# A nanobody against a DUF4440 protein, one side chain at a time

A phenylalanine on one strand of the target presented its ring to the binder, where the first and third complementarity-determining regions (CDR1 and CDR3) met over it. Elsewhere in the site lay further aromatic and aliphatic side chains, along with polar groups from loops, strands and a helix. The target was a DUF4440 domain-containing protein from Bacteroidota, and the binder was a nanobody (VHH). All structures and binding effects described here were computed, and none was measured.

Target sequence: MDNKLTENSILEQENKLHSAIKNGNITALDQLLHDDLLFILPSGETITKEMDLNTYRNGALKVDELLPDIEKLNIIDDMAVITLSIKLSGKFNDVPFEASYRYIRVWKKFGDGIKVIGGSGIAIR

Starting nanobody sequence: QLQLVESGGGLVQAGGSMRLSCAASRNIRLDVMGWHRQAPGKQRELVAKIYGGSTDYADSVKGRFTISRDNTKNTVYLQMNSLKVEDTAVYYCAAFSLDNFRAYWGQGTQVTVSS

The two are predicted to dock like this:
Amino acid sequence: MDNKLTENSILEQENKLHSAIKNGNITALDQLLHDDLLFILPSGETITKEMDLNTYRNGALKVDELLPDIEKLNIIDDMAVITLSIKLSGKFNDVPFEASYRYIRVWKKFGDGIKVIGGSGIAIR
Amino acid sequence: QLQLVESGGGLVQAGGSMRLSCAASRNIRLDVMGWHRQAPGKQRELVAKIYGGSTDYADSVKGRFTISRDNTKNTVYLQMNSLKVEDTAVYYCAAFSLDNFRAYWGQGTQVTVSS
């Protein structure tokens, strides 16, 4: 197959993910997130794909700016492990906020695309 | 995990009053809290919000609805007065955690206003 994972293919997926988050694009998020993903939030809470998607439903969250900073990216066969930070501004229920986070994300190549299978995040104060 | 459970809905005659409660499974002092509603076939809409000491309301409910919070009980309330048939909807409690970058929704409580 000519769909070997590269750093550029993962950076493209990260860009798609960031755009989907910024635009609240649930259809794009659904395609980028594996159905069985697990993610640990800064609170220590483990969430599933459906729990994550709920943040973007109903239009209550508006993201104004999303500024990523890629730290490290390792390709491991059909998987990749990436760390990055994100500075974010937006509104929830029209209440403005700014926040920063640091993430580790695992991507895996499947027949129907490259998808997030897991990760964790912390809030940066 | 934050869980939100709404209660207090039911059937009420137009002109009547009703108070909804949203019990949270943890402290919500730092969360952006609000009430949304969804009538059949319509999109969910923001009704009222509270963050810190600040509150605000949709124009359609100003002067009739009051949101409040009791942090000692981890509970947010929506006092609804002078109810109208058009207030009929499922009412949902919402929370947004800045630390988690995540919204949490309750399962909703039905409010039906009869003429």

Residues are numbered sequentially along each chain, without an antibody numbering scheme. In the starting model, the binder's CDR3 ran across the site from Phe96 to Tyr104, while CDR1, CDR2 and part of the framework met the target loop bearing Asn93 and Val95. Each step made one replacement in the parent sequence, meaning the best design up to that point.

## 1. Phe96Trp

Phe96 of the binder's CDR3, which rested against target Leu61, Phe92 and Phe97, was enlarged to tryptophan. The variant was predicted to bind far worse and was not kept.

Of those partners, the indole retained only Phe92. The nanobody shifted, bringing its Leu30 against target Ala123 but breaking the hydrogen bond from its His36 to target Asn93. The fused rings were probably too bulky for a space that accommodated a phenyl group.

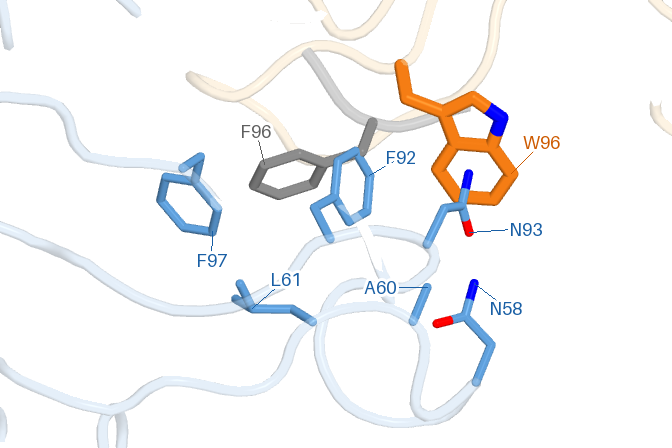
Phe96Trp, with the old side chain in gray, the new one in orange and target residues, including Leu61, Phe92 and Phe97, in blue. These views use one predicted model apiece and draw its polar contacts as dashes; the description keeps to bonds found in a majority of the models.

## 2. Asp99Ile

The binder's Asp99, also in CDR3, touched target Ala123 and formed a salt bridge with target Arg125. Replacing it with isoleucine had a strongly negative predicted effect, and the parent sequence stood.

No reliable binding arrangement emerged. Isoleucine cannot pair with a positive charge, and its branching may also have disturbed the turn of the loop, although neither explanation could be checked against contacts.

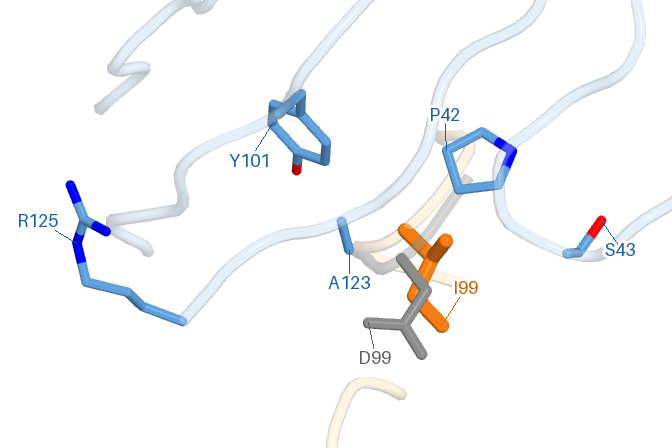
Asp99Ile, shown with target Pro42, Ser43, Tyr101, Ala123 and Arg125.

## 3. Ala103His

Histidine took the place of CDR3 Ala103, which lay against target Thr55 and Phe92 and hydrogen-bonded to Thr55 through its backbone. This replacement was predicted to be severely damaging, so alanine stayed.

The variant could not be placed on the target with confidence. Where a backbone approaches closely enough to bond, side-chain room is often scarce, and an imidazole may simply not have fitted where a methyl group did.

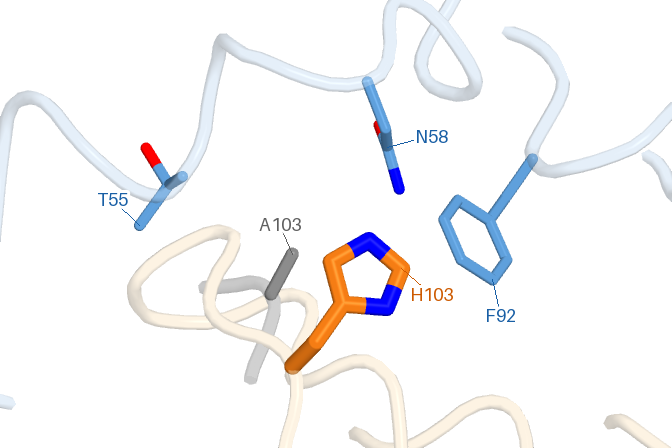
Ala103His beside target Thr55, Asn58 and Phe92.

## 4. Phe101Pro

Phe101 of CDR3 reached into a hydrophobic pocket formed by target Ile21, Tyr56, Leu61, Leu88, Phe97 and Tyr101. With proline there, the design came out far behind in the prediction and was set aside.

The model gave no trustworthy complex. Proline would presumably leave most of the pocket empty, and it also restricts the backbone and removes an amide hydrogen. This step could not separate lost packing from altered loop shape.

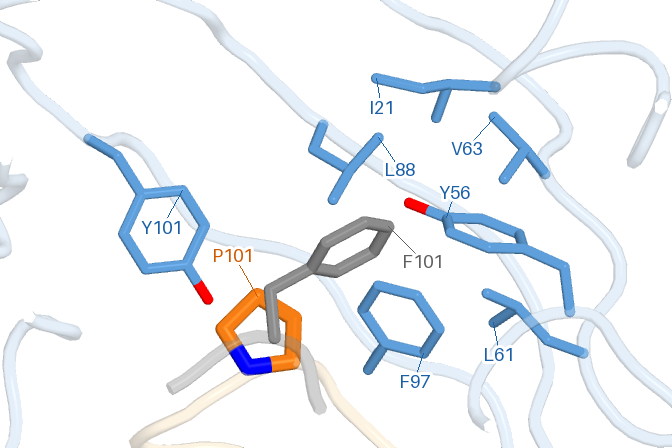
Phe101Pro among target Ile21, Tyr56, Leu61, Val63, Leu88, Phe97 and Tyr101.

## 5. Val32Ile

In CDR1, Val32 contacted target Phe92 and Val95, and isoleucine lengthened it by one carbon. The change was expected to enhance affinity and entered the parent sequence.

Ile32 had the same partners. Elsewhere, binder Gln1 lost its hydrogen bond to the backbone of target Thr46, and binder Tyr104 ceased to lean on target Glu45. The extra carbon may have filled the existing hydrophobic contact more snugly, though the contacts alone did not account for the gain.

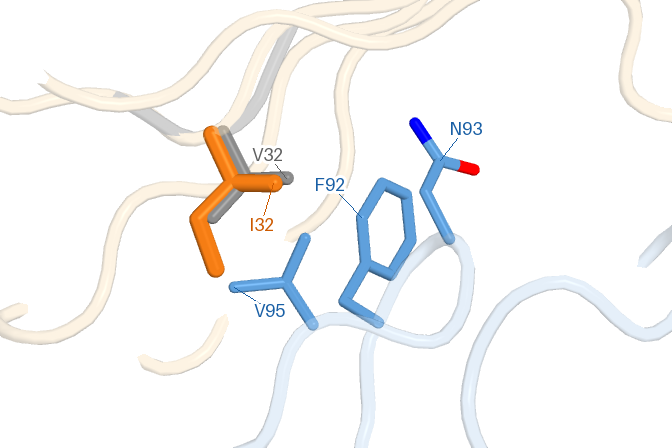
Val32Ile with target Phe92, Asn93 and Val95.

## 6. Arg102Lys

CDR3 Arg102, lying along target Ile47 and Met51, was exchanged for lysine, which carries the same charge. The variant was predicted to bind worse and was dropped.

Lys102 only grazed target Phe92 in a displaced complex, where binder Ile32 had moved from target Phe92 to Phe97. Positive charge was apparently not sufficient at this position. The flat guanidinium group may have offered a packing surface that lysine lacked.

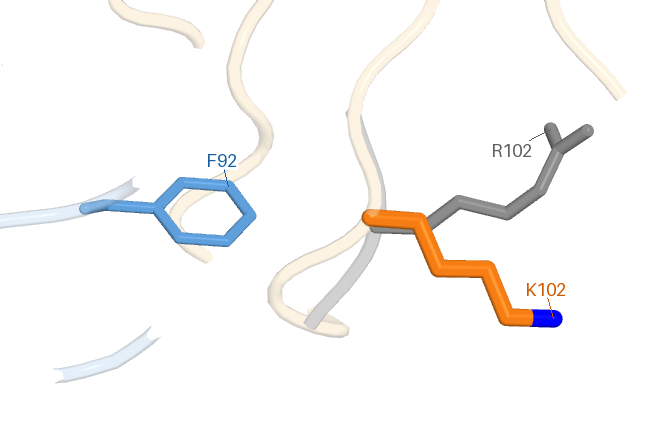
Arg102Lys near target Phe92, with the old binder superimposed on the new pose.

## 7. Phe96Val

Valine was substituted for binder Phe96, whose ring met target Leu61, Phe92 and Phe97. The replacement was expected to reduce affinity sharply, and phenylalanine was retained.

No well-defined complex was obtained. Although valine is hydrophobic, it is short and branches next to the backbone, so it probably could not span the cluster as the ring had.

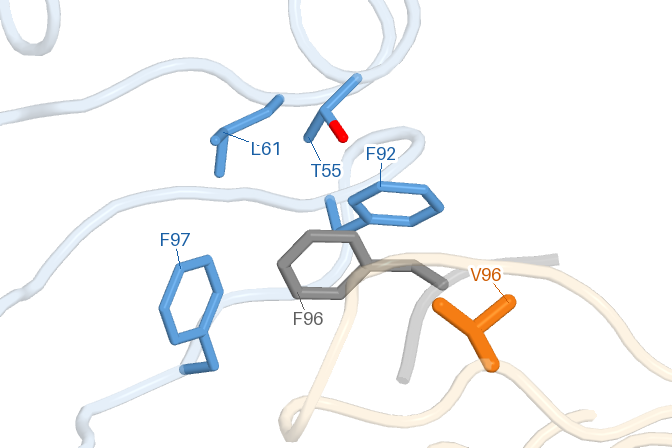
Phe96Val, shown with target Thr55, Leu61, Phe92 and Phe97.

## 8. Met33Val

Met33 in CDR1 made only glancing contact with target Asn93. Valine in its place was predicted to be tolerated, with no clear advantage, and the parent sequence kept methionine.

Val33 was equally marginal to the interface. Unlike its neighbor Ile32, this side chain seemed to have little to do with the target.

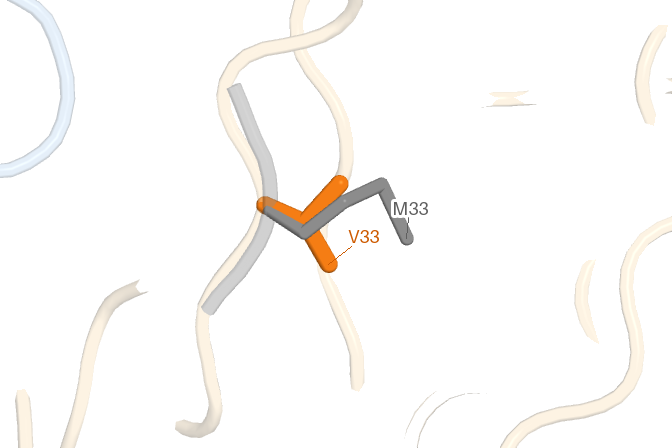
Met33Val, with no target residue near enough to be drawn.

## 9. Phe96Met

This step put a flexible methionine where binder Phe96 had bridged target Leu61, Phe92 and Phe97. The predicted effect was negative, and the replacement was not carried forward.

Met96 touched target Phe92 and Asn93 but let go of Leu61 and Phe97. The nanobody moved, and its Asp99 picked up contacts with target Leu41 and Ser43. The predicted penalty was smaller than for valine or tryptophan, perhaps because methionine approaches the volume of phenylalanine without reproducing its flat shape.

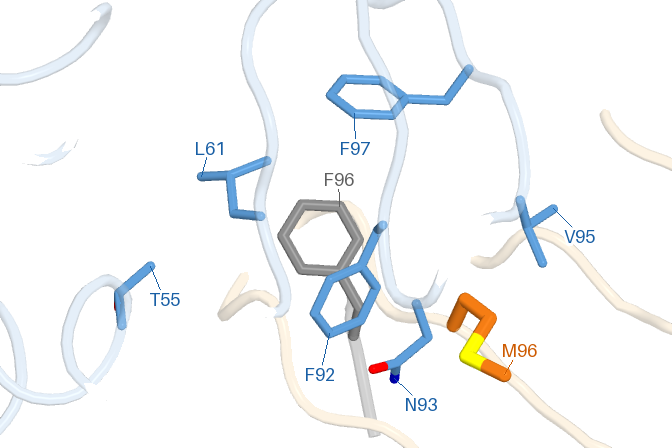
Phe96Met amid target Thr55, Leu61, Phe92, Asn93, Val95 and Phe97.

## 10. Met33Gln

The binder's Met33, at the fringe of target Asn93, was changed to glutamine, a polar residue of similar length. The variant came out level in the prediction, leaving the parent sequence unaltered.

Gln33 merely brushed Asn93, and its amide found no hydrogen-bonding partner on the target. Together with the valine result, this suggested that recognition depended little on the size or polarity of this side chain.

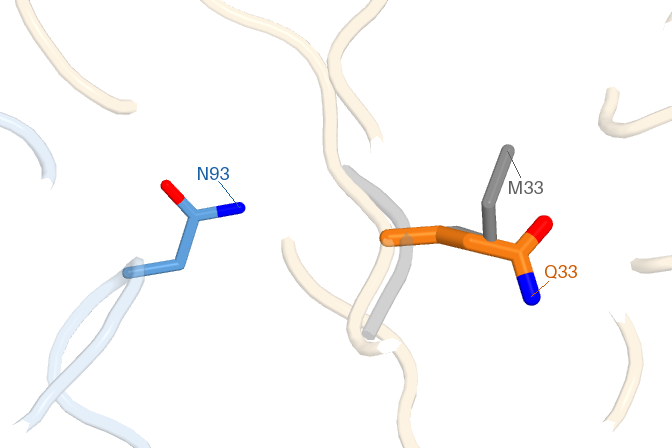
Met33Gln next to target Asn93.

## 11. Leu98Val

Leu98 of CDR3 sat against target Phe97, with its backbone hydrogen-bonded to target Tyr101. Shortening it to valine was predicted to be advantageous, and Val98 joined the parent sequence.

Both interactions persisted and none was added, so the contacts did not explain the improvement. Valine favors an extended backbone and might have steadied the loop, but that was conjecture.

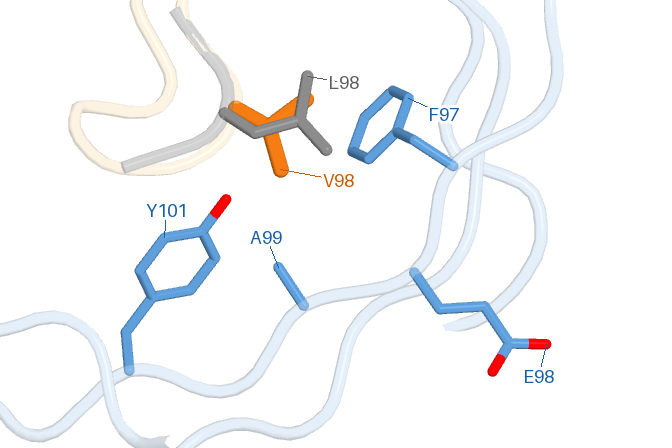
Leu98Val alongside target Phe97, Glu98, Ala99 and Tyr101.

## 12. Val98Met

The binder's new Val98, in contact with target Phe97 and bonded through its backbone to target Tyr101, was replaced by methionine. Predicted binding was essentially unchanged, and valine remained.

Met98 preserved both interactions. Since a long, unbranched residue matched valine, neither small size nor branching could by itself explain the advantage over leucine. A subtle misfit peculiar to leucine was one possibility.

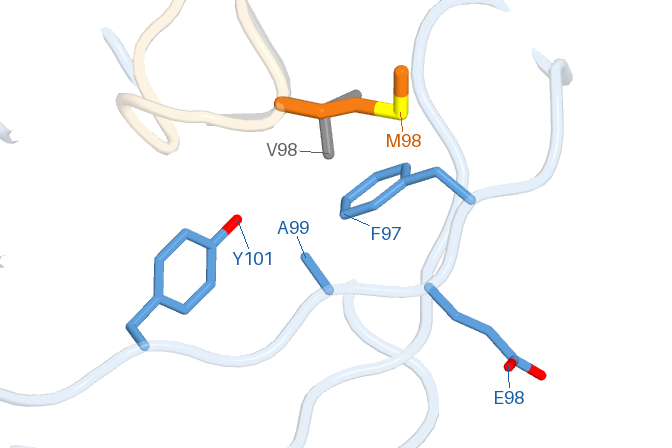
Val98Met, shown with target Phe97, Glu98, Ala99 and Tyr101.

## 13. Arg102His

In the model of the current parent sequence, binder Arg102 lay on target Ile47 and Met51, hydrogen-bonded to the Met51 backbone and formed a salt bridge with target Glu45. Histidine at this position came out ahead in the prediction and was adopted.

His102 gave up the salt bridge and the backbone bond, but kept the packing, extended it to target Leu41 and hydrogen-bonded to target Thr55. Glu45 found new hydrogen-bonding partners in binder Asn100 and the backbone of binder Leu2, and Asn100 also reached target Pro42. A compact ring may have suited this largely nonpolar patch better than a long, charged chain.

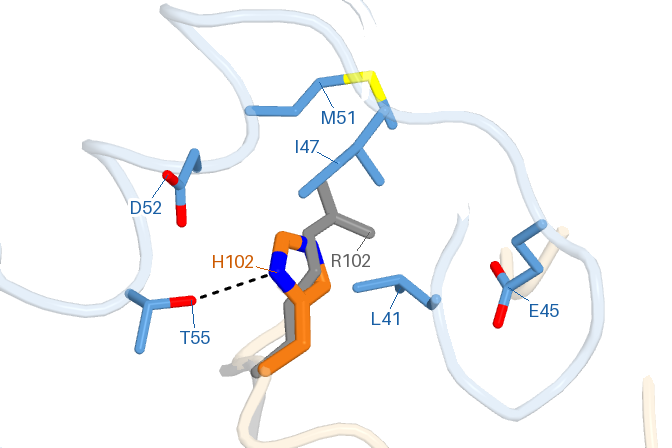
Arg102His among target Leu41, Glu45, Ile47, Met51, Asp52 and Thr55.

## 14. Tyr104Met

At the end of CDR3, Tyr104 both touched and hydrogen-bonded to target Glu45. Its replacement by methionine had a neutral predicted effect and was not retained.

Met104 made no persistent contact with the target, and binder Leu2 and Asn100 lost their hydrogen bonds to Glu45. However, Leu2 settled against target Glu45 and Met51, and binder His102 bonded to the Met51 backbone. These adjustments may have offset the losses, or the bonds to Glu45 may have been worth little.

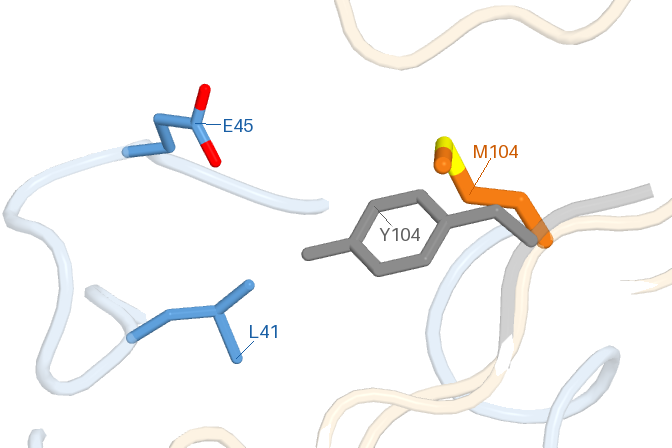
Tyr104Met with target Leu41 and Glu45.

## 15. Phe96Ser

Serine was introduced at binder position 96, where phenylalanine engaged target Leu61, Phe92 and Phe97. The variant was predicted to bind much worse, and the parent sequence was left as it was.

Ser96 reached only Phe92. The nanobody slipped, losing the hydrogen bonds from its Leu2 to target Glu45 and from its His36 to target Asn93. A small polar group probably left the hydrophobic cluster poorly covered, in keeping with a need for both the size and the shape of a phenyl ring.

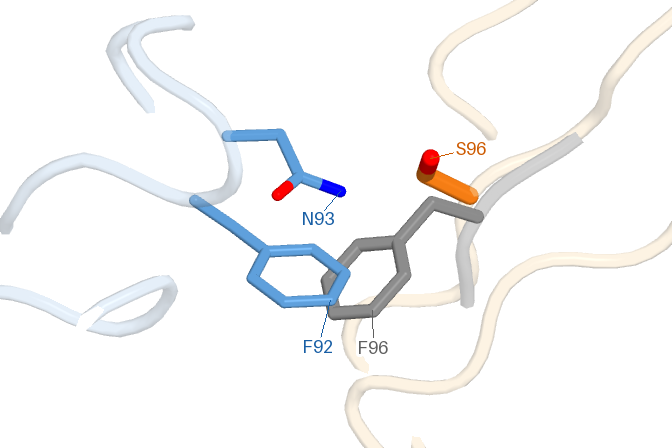
Phe96Ser near target Phe92 and Asn93, with the old binder overlaid on the new pose.

## 16. His102Thr

Binder His102, which contacted target Leu41, Ile47 and Met51 and hydrogen-bonded to target Thr55, was changed to threonine. Affinity was expected to stay about the same, so histidine kept its place.

Thr102 held only the contact with Leu41. Binder Gln1 came to rest on target Met51, while binder Asn100 lost touch with target Pro42 and Glu45. Neither the ring nor its hydrogen bond therefore seemed essential, and the Leu41 contact shared by histidine and threonine may have mattered more.

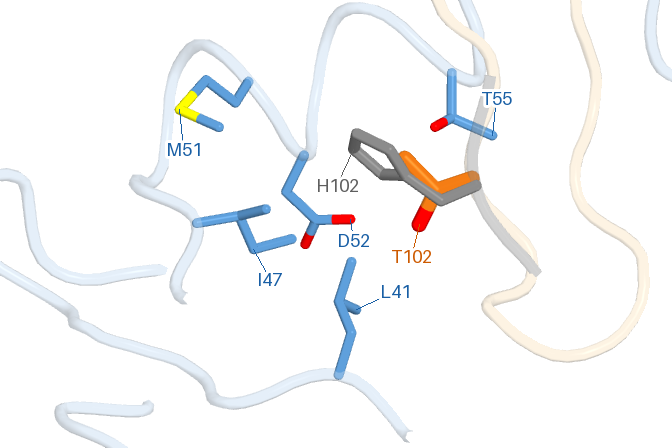
His102Thr beside target Leu41, Ile47, Met51, Asp52 and Thr55.

## 17. His102Asn

Asparagine replaced the same binder histidine, with its packing against target Leu41, Ile47 and Met51 and its bond to target Thr55. The change was predicted to be highly damaging and was discarded.

The nanobody adopted a different pose, in which Asn102 scarcely reached target Phe92. Asparagine is close to threonine in size but has no methyl group, so it plausibly offered too little nonpolar surface for the patch around target Leu41.

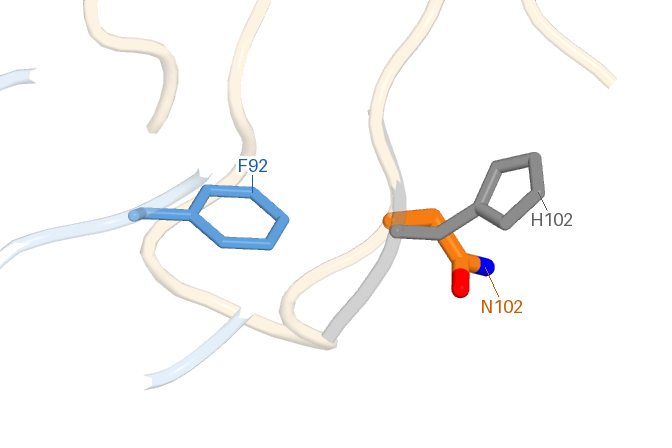
His102Asn near target Phe92, with the old binder aligned to the new pose.

## The resulting design

The best design carried Val32Ile + Leu98Val + Arg102His. It was predicted to bind far better than the starting nanobody, and its interface was modelled with confidence.

Final nanobody sequence: QLQLVESGGGLVQAGGSMRLSCAASRNIRLDIMGWHRQAPGKQRELVAKIYGGSTDYADSVKGRFTISRDNTKNTVYLQMNSLKVEDTAVYYCAAFSVDNFHAYWGQGTQVTVSS

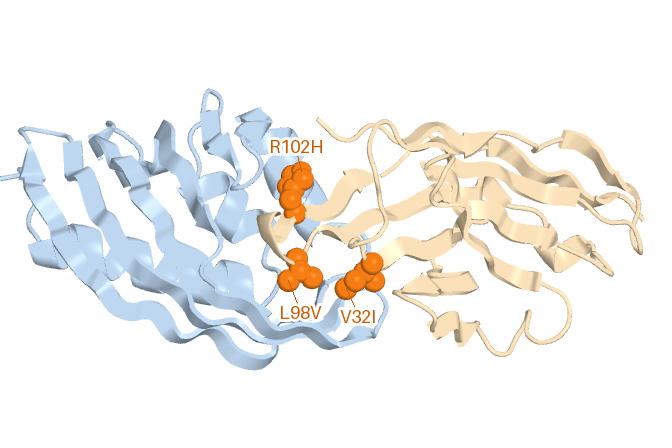
The whole final complex, with the target in pale blue, the binder in pale orange and the side chains of Val32Ile + Leu98Val + Arg102His as orange spheres.

## What this target wants from a binder

The predictions favored an interface built on two CDR3 phenylalanines. Binder Phe96 spanned target Leu61, Phe92 and Phe97, and larger, smaller and more flexible substitutes all fell behind. Binder Phe101 occupied the adjoining pocket, though only proline was tried against it. On the evidence of one replacement each, the models also preferred an acidic Asp99 and a small Ala103 in the binder.

Around that core, the predictions favored isoleucine at binder position 32, against target Phe92 and Val95, and valine or methionine over leucine at 98. Position 102 did best with histidine or threonine, compact residues with enough nonpolar surface to meet target Leu41. Binder positions 33 and 104 were indifferent to the replacements tried. The choices to avoid, by prediction, were loss of either phenylalanine, isoleucine at 99, a residue as bulky as histidine at 103, and lysine or asparagine at 102.